The target was an MD-2-related lipid-recognition domain-containing protein from Drosophila.

Target sequence: MKWAIVLIVAQVVHHIAGEQAYVVSNEQLEPFEGDSETLVIFDNLKTIGRERAINGSFSFLGDMNNDDFKVSVELYSSPNNDGDFKRMVFDVPQTSICECFKKFYVQFVQPSVSDGETTNFPLVGEDTCPIPQGEYYIKSVLFNTQDWPEQVPRGMVKAIITFFTGGKNVGGFIMVVKIEDRQN

Starting minibinder sequence: SLEENKEGLKLYYDFLMGYGKDKKKSKELFKYFKEKGKDNPFQAILAKDVKQFMNLMFDDEDIDDFFKLFE

Backbone model:
């Protein structure tokens, strides 16, 4: 009960200061192939350094457009950091890819990158579709959580990001992050 | 109060792990936190977060119209 009191006070203090009451660190990044073919390749993304920044490149083997591609996101929470993951209700069902980028990538990922500095992935806006096939780099990126919800479950969160064409899995990746209270 | 905020956290967690896809229950939770948030900054944070999740999960005109009632 005392830790809940401290958490609540810290949440309000950080809200007033314009910063999250938590910090996020990368635990695992694991690519996977499609069921029959792979059209999105994440094999060259990995964590580097003591801060475990995301670094490398990923490839789209076709133009990412709403007619041909969908994305889903499944989320799991492990509040005790013990690998016992329970499915979260919040998820992204199979959604056309440019809508998924405009709605979710913009909020949860785009604040973490700088166009022309840390990535060549396009700045997503209303007219960004399609995203051309090609190779996109990520240079030593840590999550900027400024636009994430202010109250998120602590512990580990696993996200499974899956790409689809014609209803078939064409690859993706698993991202595990650790969410901890910010130390003051 | 602290007891009010502890109950708020419990309701919020139940939303995230249990009923967050139930549009009616989600609207009720938002209204609850929005009202409490008039005098309680922590409850206002919870209202903002519930709205954020509802916009992500439902993304329809019904939800847009619902939130206009509180603007």
């Amino acid at each position: 009960m005392k830790w809940a009191i401290v958490l609540i006070v810290a949440q309000v203090v950080h809200h007033i200061a314009g910063e999250q009451a938590y910090v996020v660190s990368n635990e695992q990044l694991e690519p996977f192939e499609g069921d029959s073919e792979t059209l999105v390749i994440f094999d060259n993304l990995k964590t580097i350094g003591r801060e475990r920044a995301i670094n490398g490149s990923f490839s789209f083997l076709g133009d990412m457009n709403n007619d041909d591609f969908k994305v889903s996101v499944e989320l799991y929470s492990s509040p005790n950091n013990d690998g016992d993951f329970k499915r979260m209700v919040f998820d992204v069902p199979q959604t056309s890819i440019c809508e998924c980028f405009k709605k979710f990538y913009v909020q949860f990922v785009q604040p973490s990158v700088s166009d022309g500095e840390t990535t060549n992935f396009p700045l997503v806006g209303e007219d960004t579709c399609p995203i051309p096939q090609g190779e996109y780099y990520i240079k030593s990126v840590l999550f900027n959580t400024q636009d994430w919800p202010e109250q998120v479950p602590r512990g580990m969160v696993k996200a499974i990001i899956t790409f689809f064409t014609g209803g078939k899995n064409v690859g993706g990746f698993i991202m595990v992050v650790k969410i901890e209270d910010r130390q003051n | 109060s602290l007891e009010e905020n502890k109950e708020g956290l419990k309701l919020y967690y139940d939303f995230l792990m249990g009923y967050g896809k139930d549009k009616k229950k989600s609207k009720e939770l938002f209204k609850y936190f929005k009202e409490k948030g008039k005098d309680n900054p922590f409850q206002a944070i919870l209202a903002k977060d519930v709205k954020q999740f509802m916009n992500l999960m439902f993304d329809d005109e019904d939800i847009d119209d619902f939130f206009k009632l509180f603007e």

All structures and binding outcomes were computed rather than measured.

## Step 1: Q52F/F53W

With Q52F/F53W in place, the target was predicted to be engaged better than by the starting design. In binder helix 3, Gln52 had only grazed the target, whereas Phe52 rested against its Gln107, Phe108 and Pro149. Trp53 retained contact with target Phe90 and Pro149. Fuller burial of this largely nonpolar patch probably helped, and the double mutant became the parent sequence.

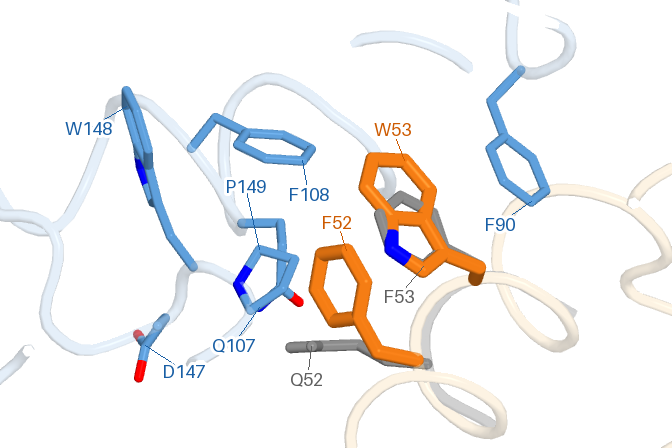
Q52F/F53W, with old side chains gray, new ones orange, and target residues including Phe90, Phe108 and Pro149 blue. Dashes in these pictures mark polar contacts in a single prediction; a bond that most other predictions lack is treated as absent in the text.

## Step 2: K21L/I45T

Versus the parent sequence, K21L/I45T was predicted to bind about equally well. Binder loop residue 21 exchanged a salt bridge to target Asp91 for contact with Phe90. Residue 45 left target Gln11, Val12 and His15 but hydrogen-bonded to Gln151. Gains and losses may have cancelled, and neither mutation was kept.

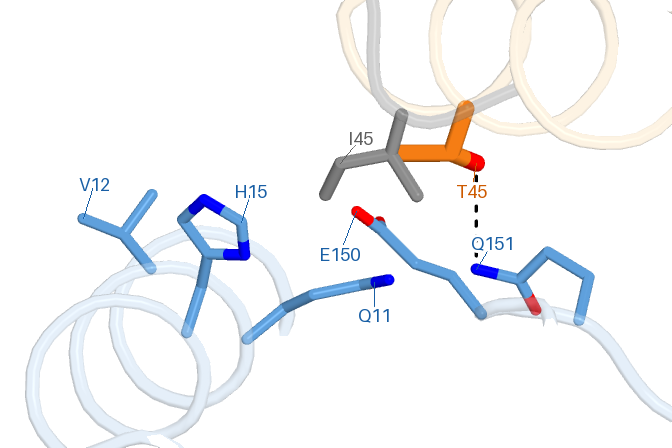
I45T beside target Gln11, Val12, His15, Glu150 and Gln151.

## Step 3: F15Y/K24D/L56F/E61D

Variant F15Y/K24D/L56F/E61D was modelled as affinity-enhancing. Binder Leu56 had touched target Phe104 and Phe108; the larger Phe56 also reached Val92 and Lys103, with a backbone hydrogen bond to the latter, although binder Asp59 lost its salt bridge there. Tyr15 stayed against target Phe90, while positions 24 and 61 made no stable contact. The wider packing may explain the gain, but no mutation was isolated. All four were carried forward.

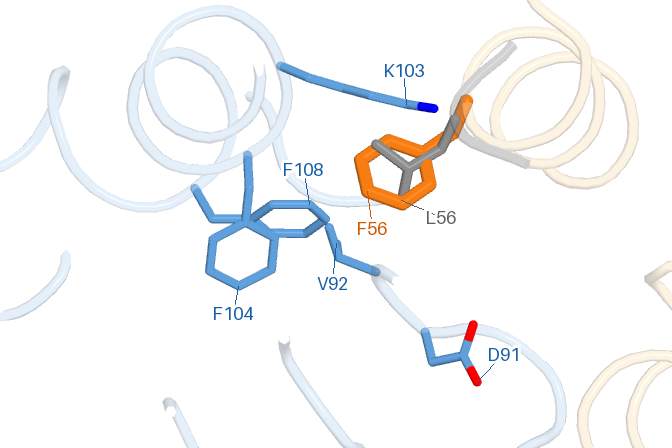
L56F among target Val92, Lys103, Phe104 and Phe108.

## Step 4: L2F/K48F/D49K/F56M

With L2F/K48F/D49K/F56M, predicted binding suffered severely, and no reliable complex emerged. In the parent sequence, Lys48 paired with target Glu150, and Asp49 hydrogen-bonded to the backbone of Glu150 and Gln151. Neither replacement could be expected to reproduce that chemistry, and Met56 lacked an aromatic ring. The variant was discarded.

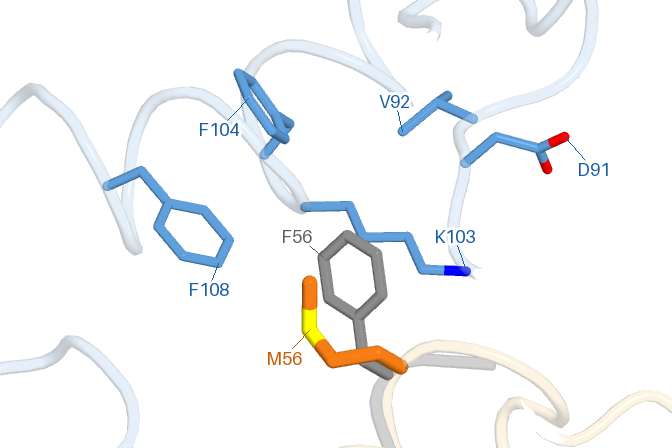
F56M overlaid on the parent pose, near target Val92, Lys103 and Phe108.

## Step 5: L2D/K27R/F42Y/K48N

According to the model, L2D/K27R/F42Y/K48N likely had little effect on binding. Binder residue 42 lost target Ile8 but, as tyrosine, hydrogen-bonded to Gln151. Asn48 gave up the salt bridge to target Glu150, while Asp2 and Arg27 made little or no contact. That bridge thus appeared dispensable, though the parent sequence was retained.

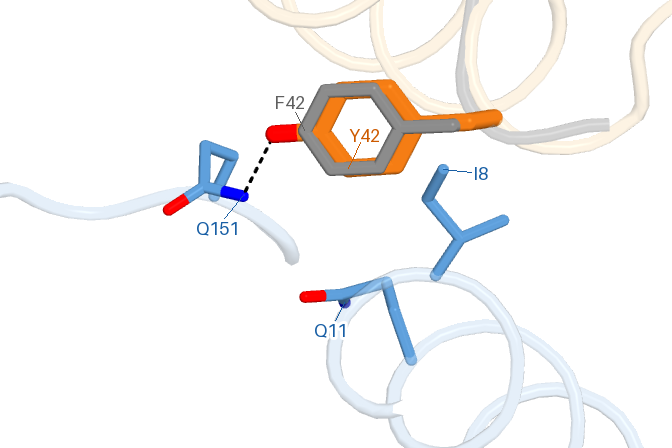
F42Y beside target Ile8, Gln11 and Gln151.

## Step 6: Y15F/I45L/F56L/F70L

Y15F/I45L/F56L/F70L was predicted to be highly detrimental to binding. Binder Leu56 no longer reached target Val92, Leu45 exchanged target Glu150 for His15, and position 70 remained outside the interface. The backbone hydrogen bond between binder Leu16 and target Val89 also vanished. Reversing two mutations from step 3 plausibly contributed, and the set was dropped.

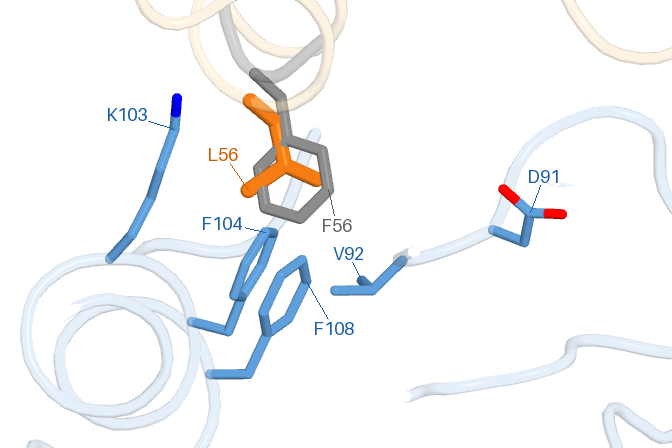
F56L among target Val92, Lys103, Phe104 and Phe108.

## Step 7: K21R/K48R/D49Y/W53Y

With K21R/K48R/D49Y/W53Y in place, modelled engagement was far poorer, and the binder could not be placed with confidence. Both arginines conserved charge, so suspicion fell on fitting a bulky Tyr49 against the target backbone, or on shrinking the ring that met target Phe90 and Pro149. Nothing was kept.

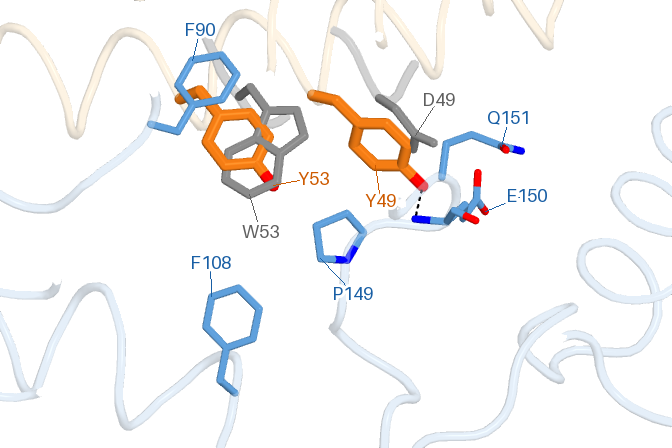
D49Y/W53Y with target Phe90, Phe108, Pro149, Glu150 and Gln151.

## Step 8: D49A/M57A

Versus the parent sequence, D49A/M57A was predicted to be much the weaker binder. Ala49 lost the hydrogen bonds to the target backbone, while Ala57 still touched target Phe90, though with a far smaller side chain. Binder Lys48 lost its salt bridge, and Phe56 shifted its packing from target Lys103 and Phe108 to Phe90 and Asp91. Either truncation could have unsettled helix 3, and the pair was rejected.

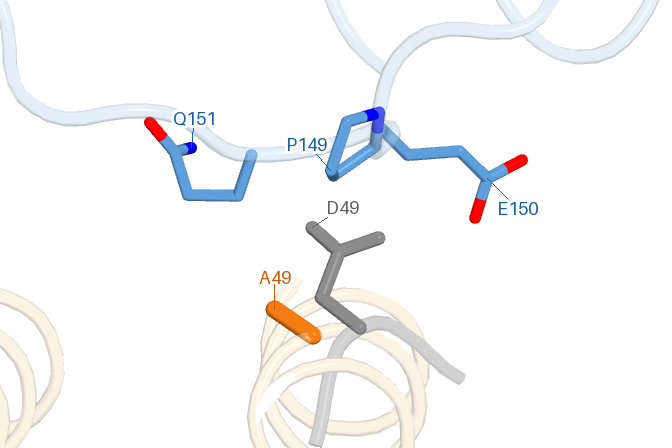
D49A beside target Pro149, Glu150 and Gln151.

## Step 9: L9Q/N40M/F56Y

Variant L9Q/N40M/F56Y was computed to lower affinity sharply and gave no trustworthy pose. Binder Leu9 had lain against target Gln151, and Phe56 in a mostly hydrophobic patch, whereas loop residue 40 had no lasting contact. Added polarity at either packing site may have been costly. The parent sequence stood.

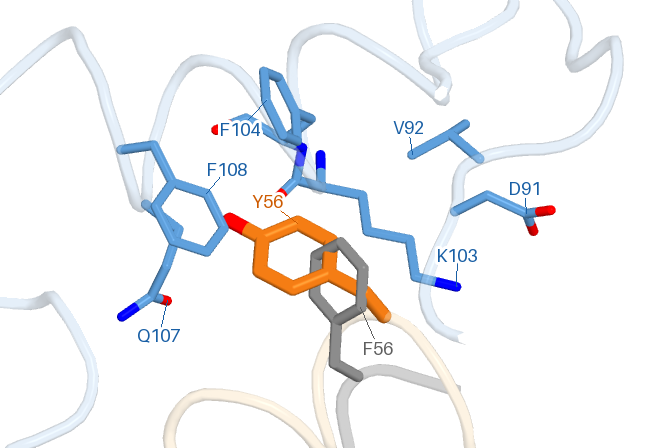
F56Y overlaid on the parent pose, near target Val92, Lys103, Phe104 and Phe108.

## Step 10: P41A/F52H

With P41A/F52H, expected binding deteriorated greatly, leaving the complex undefined. Binder Pro41 had touched target Val12, and Phe52 had covered target Phe108 and Pro149. The smaller, more polar histidine probably suited that surface poorly, although loss of the proline could also have mattered. Neither was adopted.

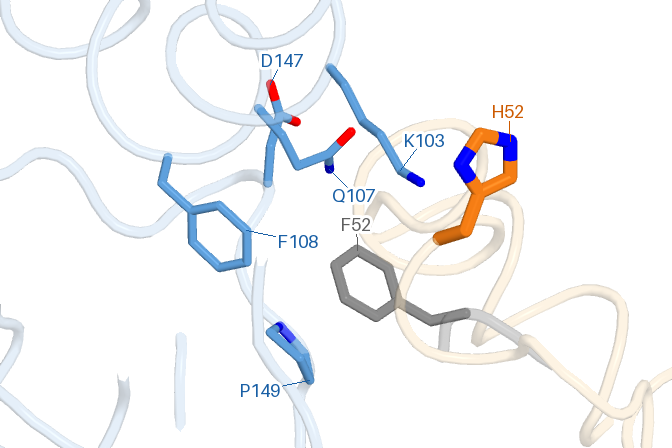
F52H overlaid on the parent pose, near target Gln107, Phe108 and Pro149.

## Step 11: S1V/N5M/Y15F

The model indicated that S1V/N5M/Y15F likely diminished binding. In binder helix 1, residues 5 and 15 still met target Ile8 and Phe90, respectively, and the terminal residue remained free. The contacts did not explain the decline, and the variant was set aside.

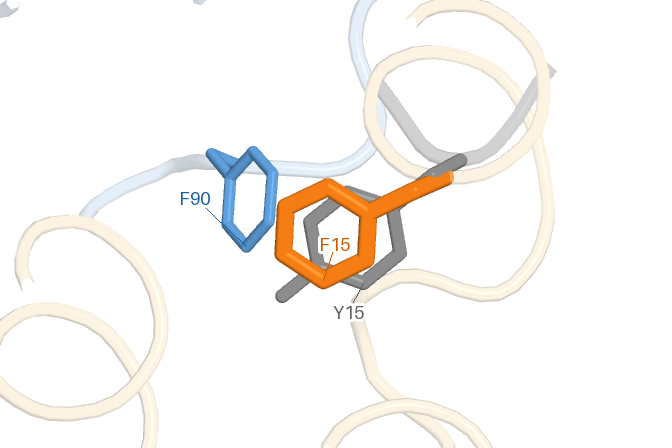
Y15F beside target Phe90.

## Step 12: Y12S/N40M/D49R

Relative to the parent sequence, Y12S/N40M/D49R was predicted to be strongly detrimental, with no dependable binding mode. Binder Tyr12 and Asp49 had both hydrogen-bonded to the backbone of target Gln151. Serine was probably too short to substitute, and the arginine side chain cannot accept hydrogen bonds as aspartate does. The mutations were discarded.

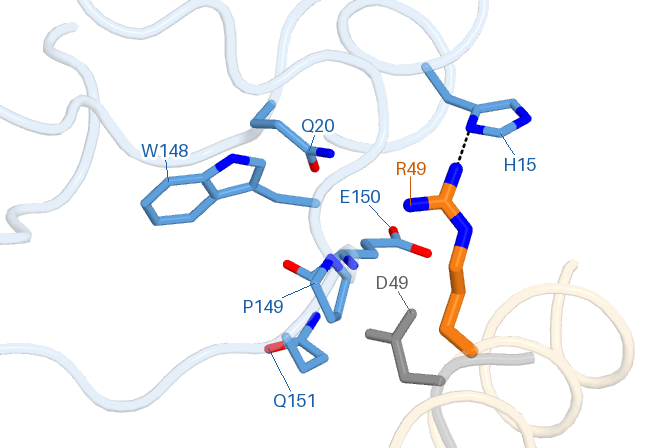
D49R with target His15, Pro149, Glu150 and Gln151.

## Step 13: F42W/D49T/F52G

With F42W/D49T/F52G in place, predicted engagement was far worse and the pose uncertain. Gly52 removed the ring facing target Phe108 and may have destabilised binder helix 3. Added bulk near target Ile8 and Gln11 and loss of the Asp49 carboxylate were other possible causes. None was retained.

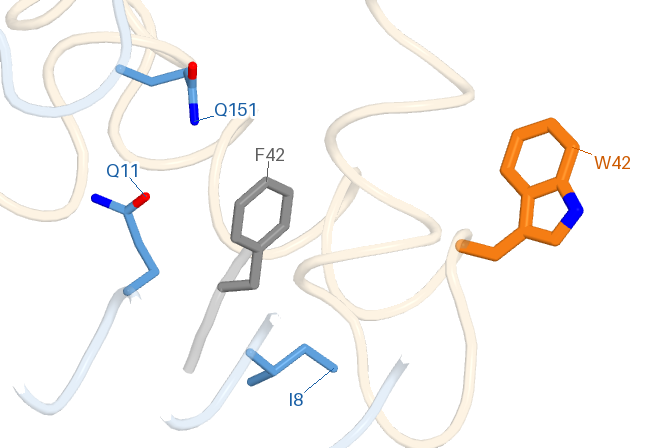
F42W overlaid on the parent pose, near target Ile8, Gln11 and Gln151.

## Step 14: Y12E/G18V/P41F/M57Y

Compared with the parent sequence, Y12E/G18V/P41F/M57Y was modelled as a far weaker binder, without a credible pose. Glu12 replaced the ring against target Gln151 with a charge, while the other mutations added bulk near target Val89, Val12 and Phe90. Lost packing or crowding could have been responsible, and the variant was dropped.

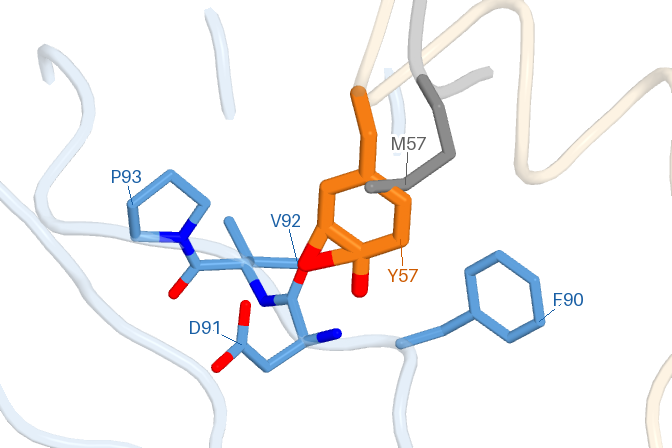
M57Y beside target Phe90, Asp91, Val92 and Pro93.

## Step 15: Y12T/Y15W/G20L/F52H

Variant Y12T/Y15W/G20L/F52H was predicted to be severely affinity-lowering, and its placement was unresolved. It replaced binder Tyr12 and Phe52 while enlarging two residues near target Phe90. Earlier losses involving positions 12 and 52 made these plausible causes, though neither was tested alone. The parent sequence was unchanged.

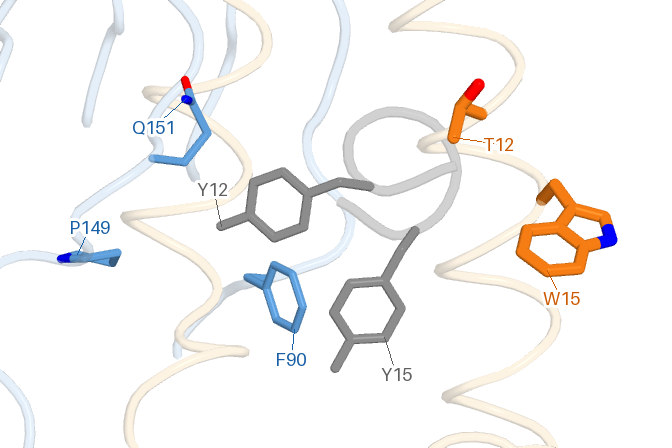
Y12T/Y15W overlaid on the parent pose, near target Phe90, Pro149 and Gln151.

## Step 16: Y13D/K48N/D49A

With Y13D/K48N/D49A, predicted binding improved. Binder residue 13 lost contact with target Pro153, and Asn48 replaced the salt bridge to target Glu150 with a hydrogen bond and packing. Ala49 gave up the bonds to the target backbone but nestled against Gln151, while binder Trp53 gained target Phe108. Asp49 was therefore not essential, suggesting that the loss in step 8 reflected M57A or the different neighbours of Ala49. All three mutations were kept.

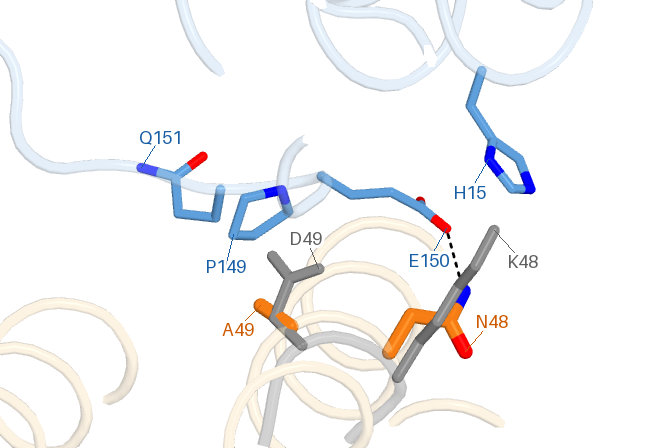
K48N/D49A with target His15, Pro149, Glu150 and Gln151.

## The resulting design

The best design, Y13D/F15Y/K24D/K48N/D49A/Q52F/F53W/L56F/E61D, combined steps 1, 3 and 16. It had a confidently modelled interface and was predicted to bind far better than the starting design.

Final sequence: SLEENKEGLKLYDDYLMGYGKDKDKSKELFKYFKEKGKDNPFQAILANAVKFWMNFMFDDDDIDDFFKLFE

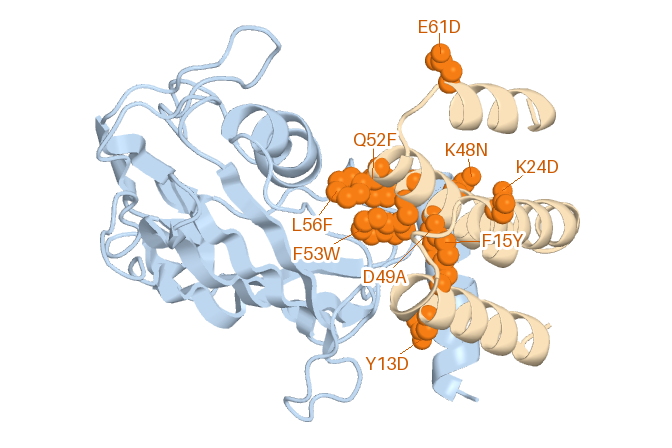
The final complex, with the target pale blue, the binder pale orange and side chains differing from the start as orange spheres.

The predictions favored large hydrophobic residues along binder helix 3: Phe52, Trp53, Phe56 and Met57, which together covered target Phe90, Val92, Phe108 and Pro149. In helix 1 they favored Tyr12 and Leu9 against target Gln151, Tyr15 against Phe90, and a backbone hydrogen bond from Leu16 to target Val89. Facing target Glu150 and Gln151, binder positions 48 and 49 accepted lysine with aspartate or, alongside Y13D, the compact, neutral pairing of asparagine and alanine. Individual salt bridges appeared expendable.

Since mutations were always combined, the features to avoid remained inferences: smaller or more polar replacements for binder Phe52 and Phe56, loss of tyrosine at 12 or 15, truncation of Met57, and bulky, branched or positively charged side chains at 49.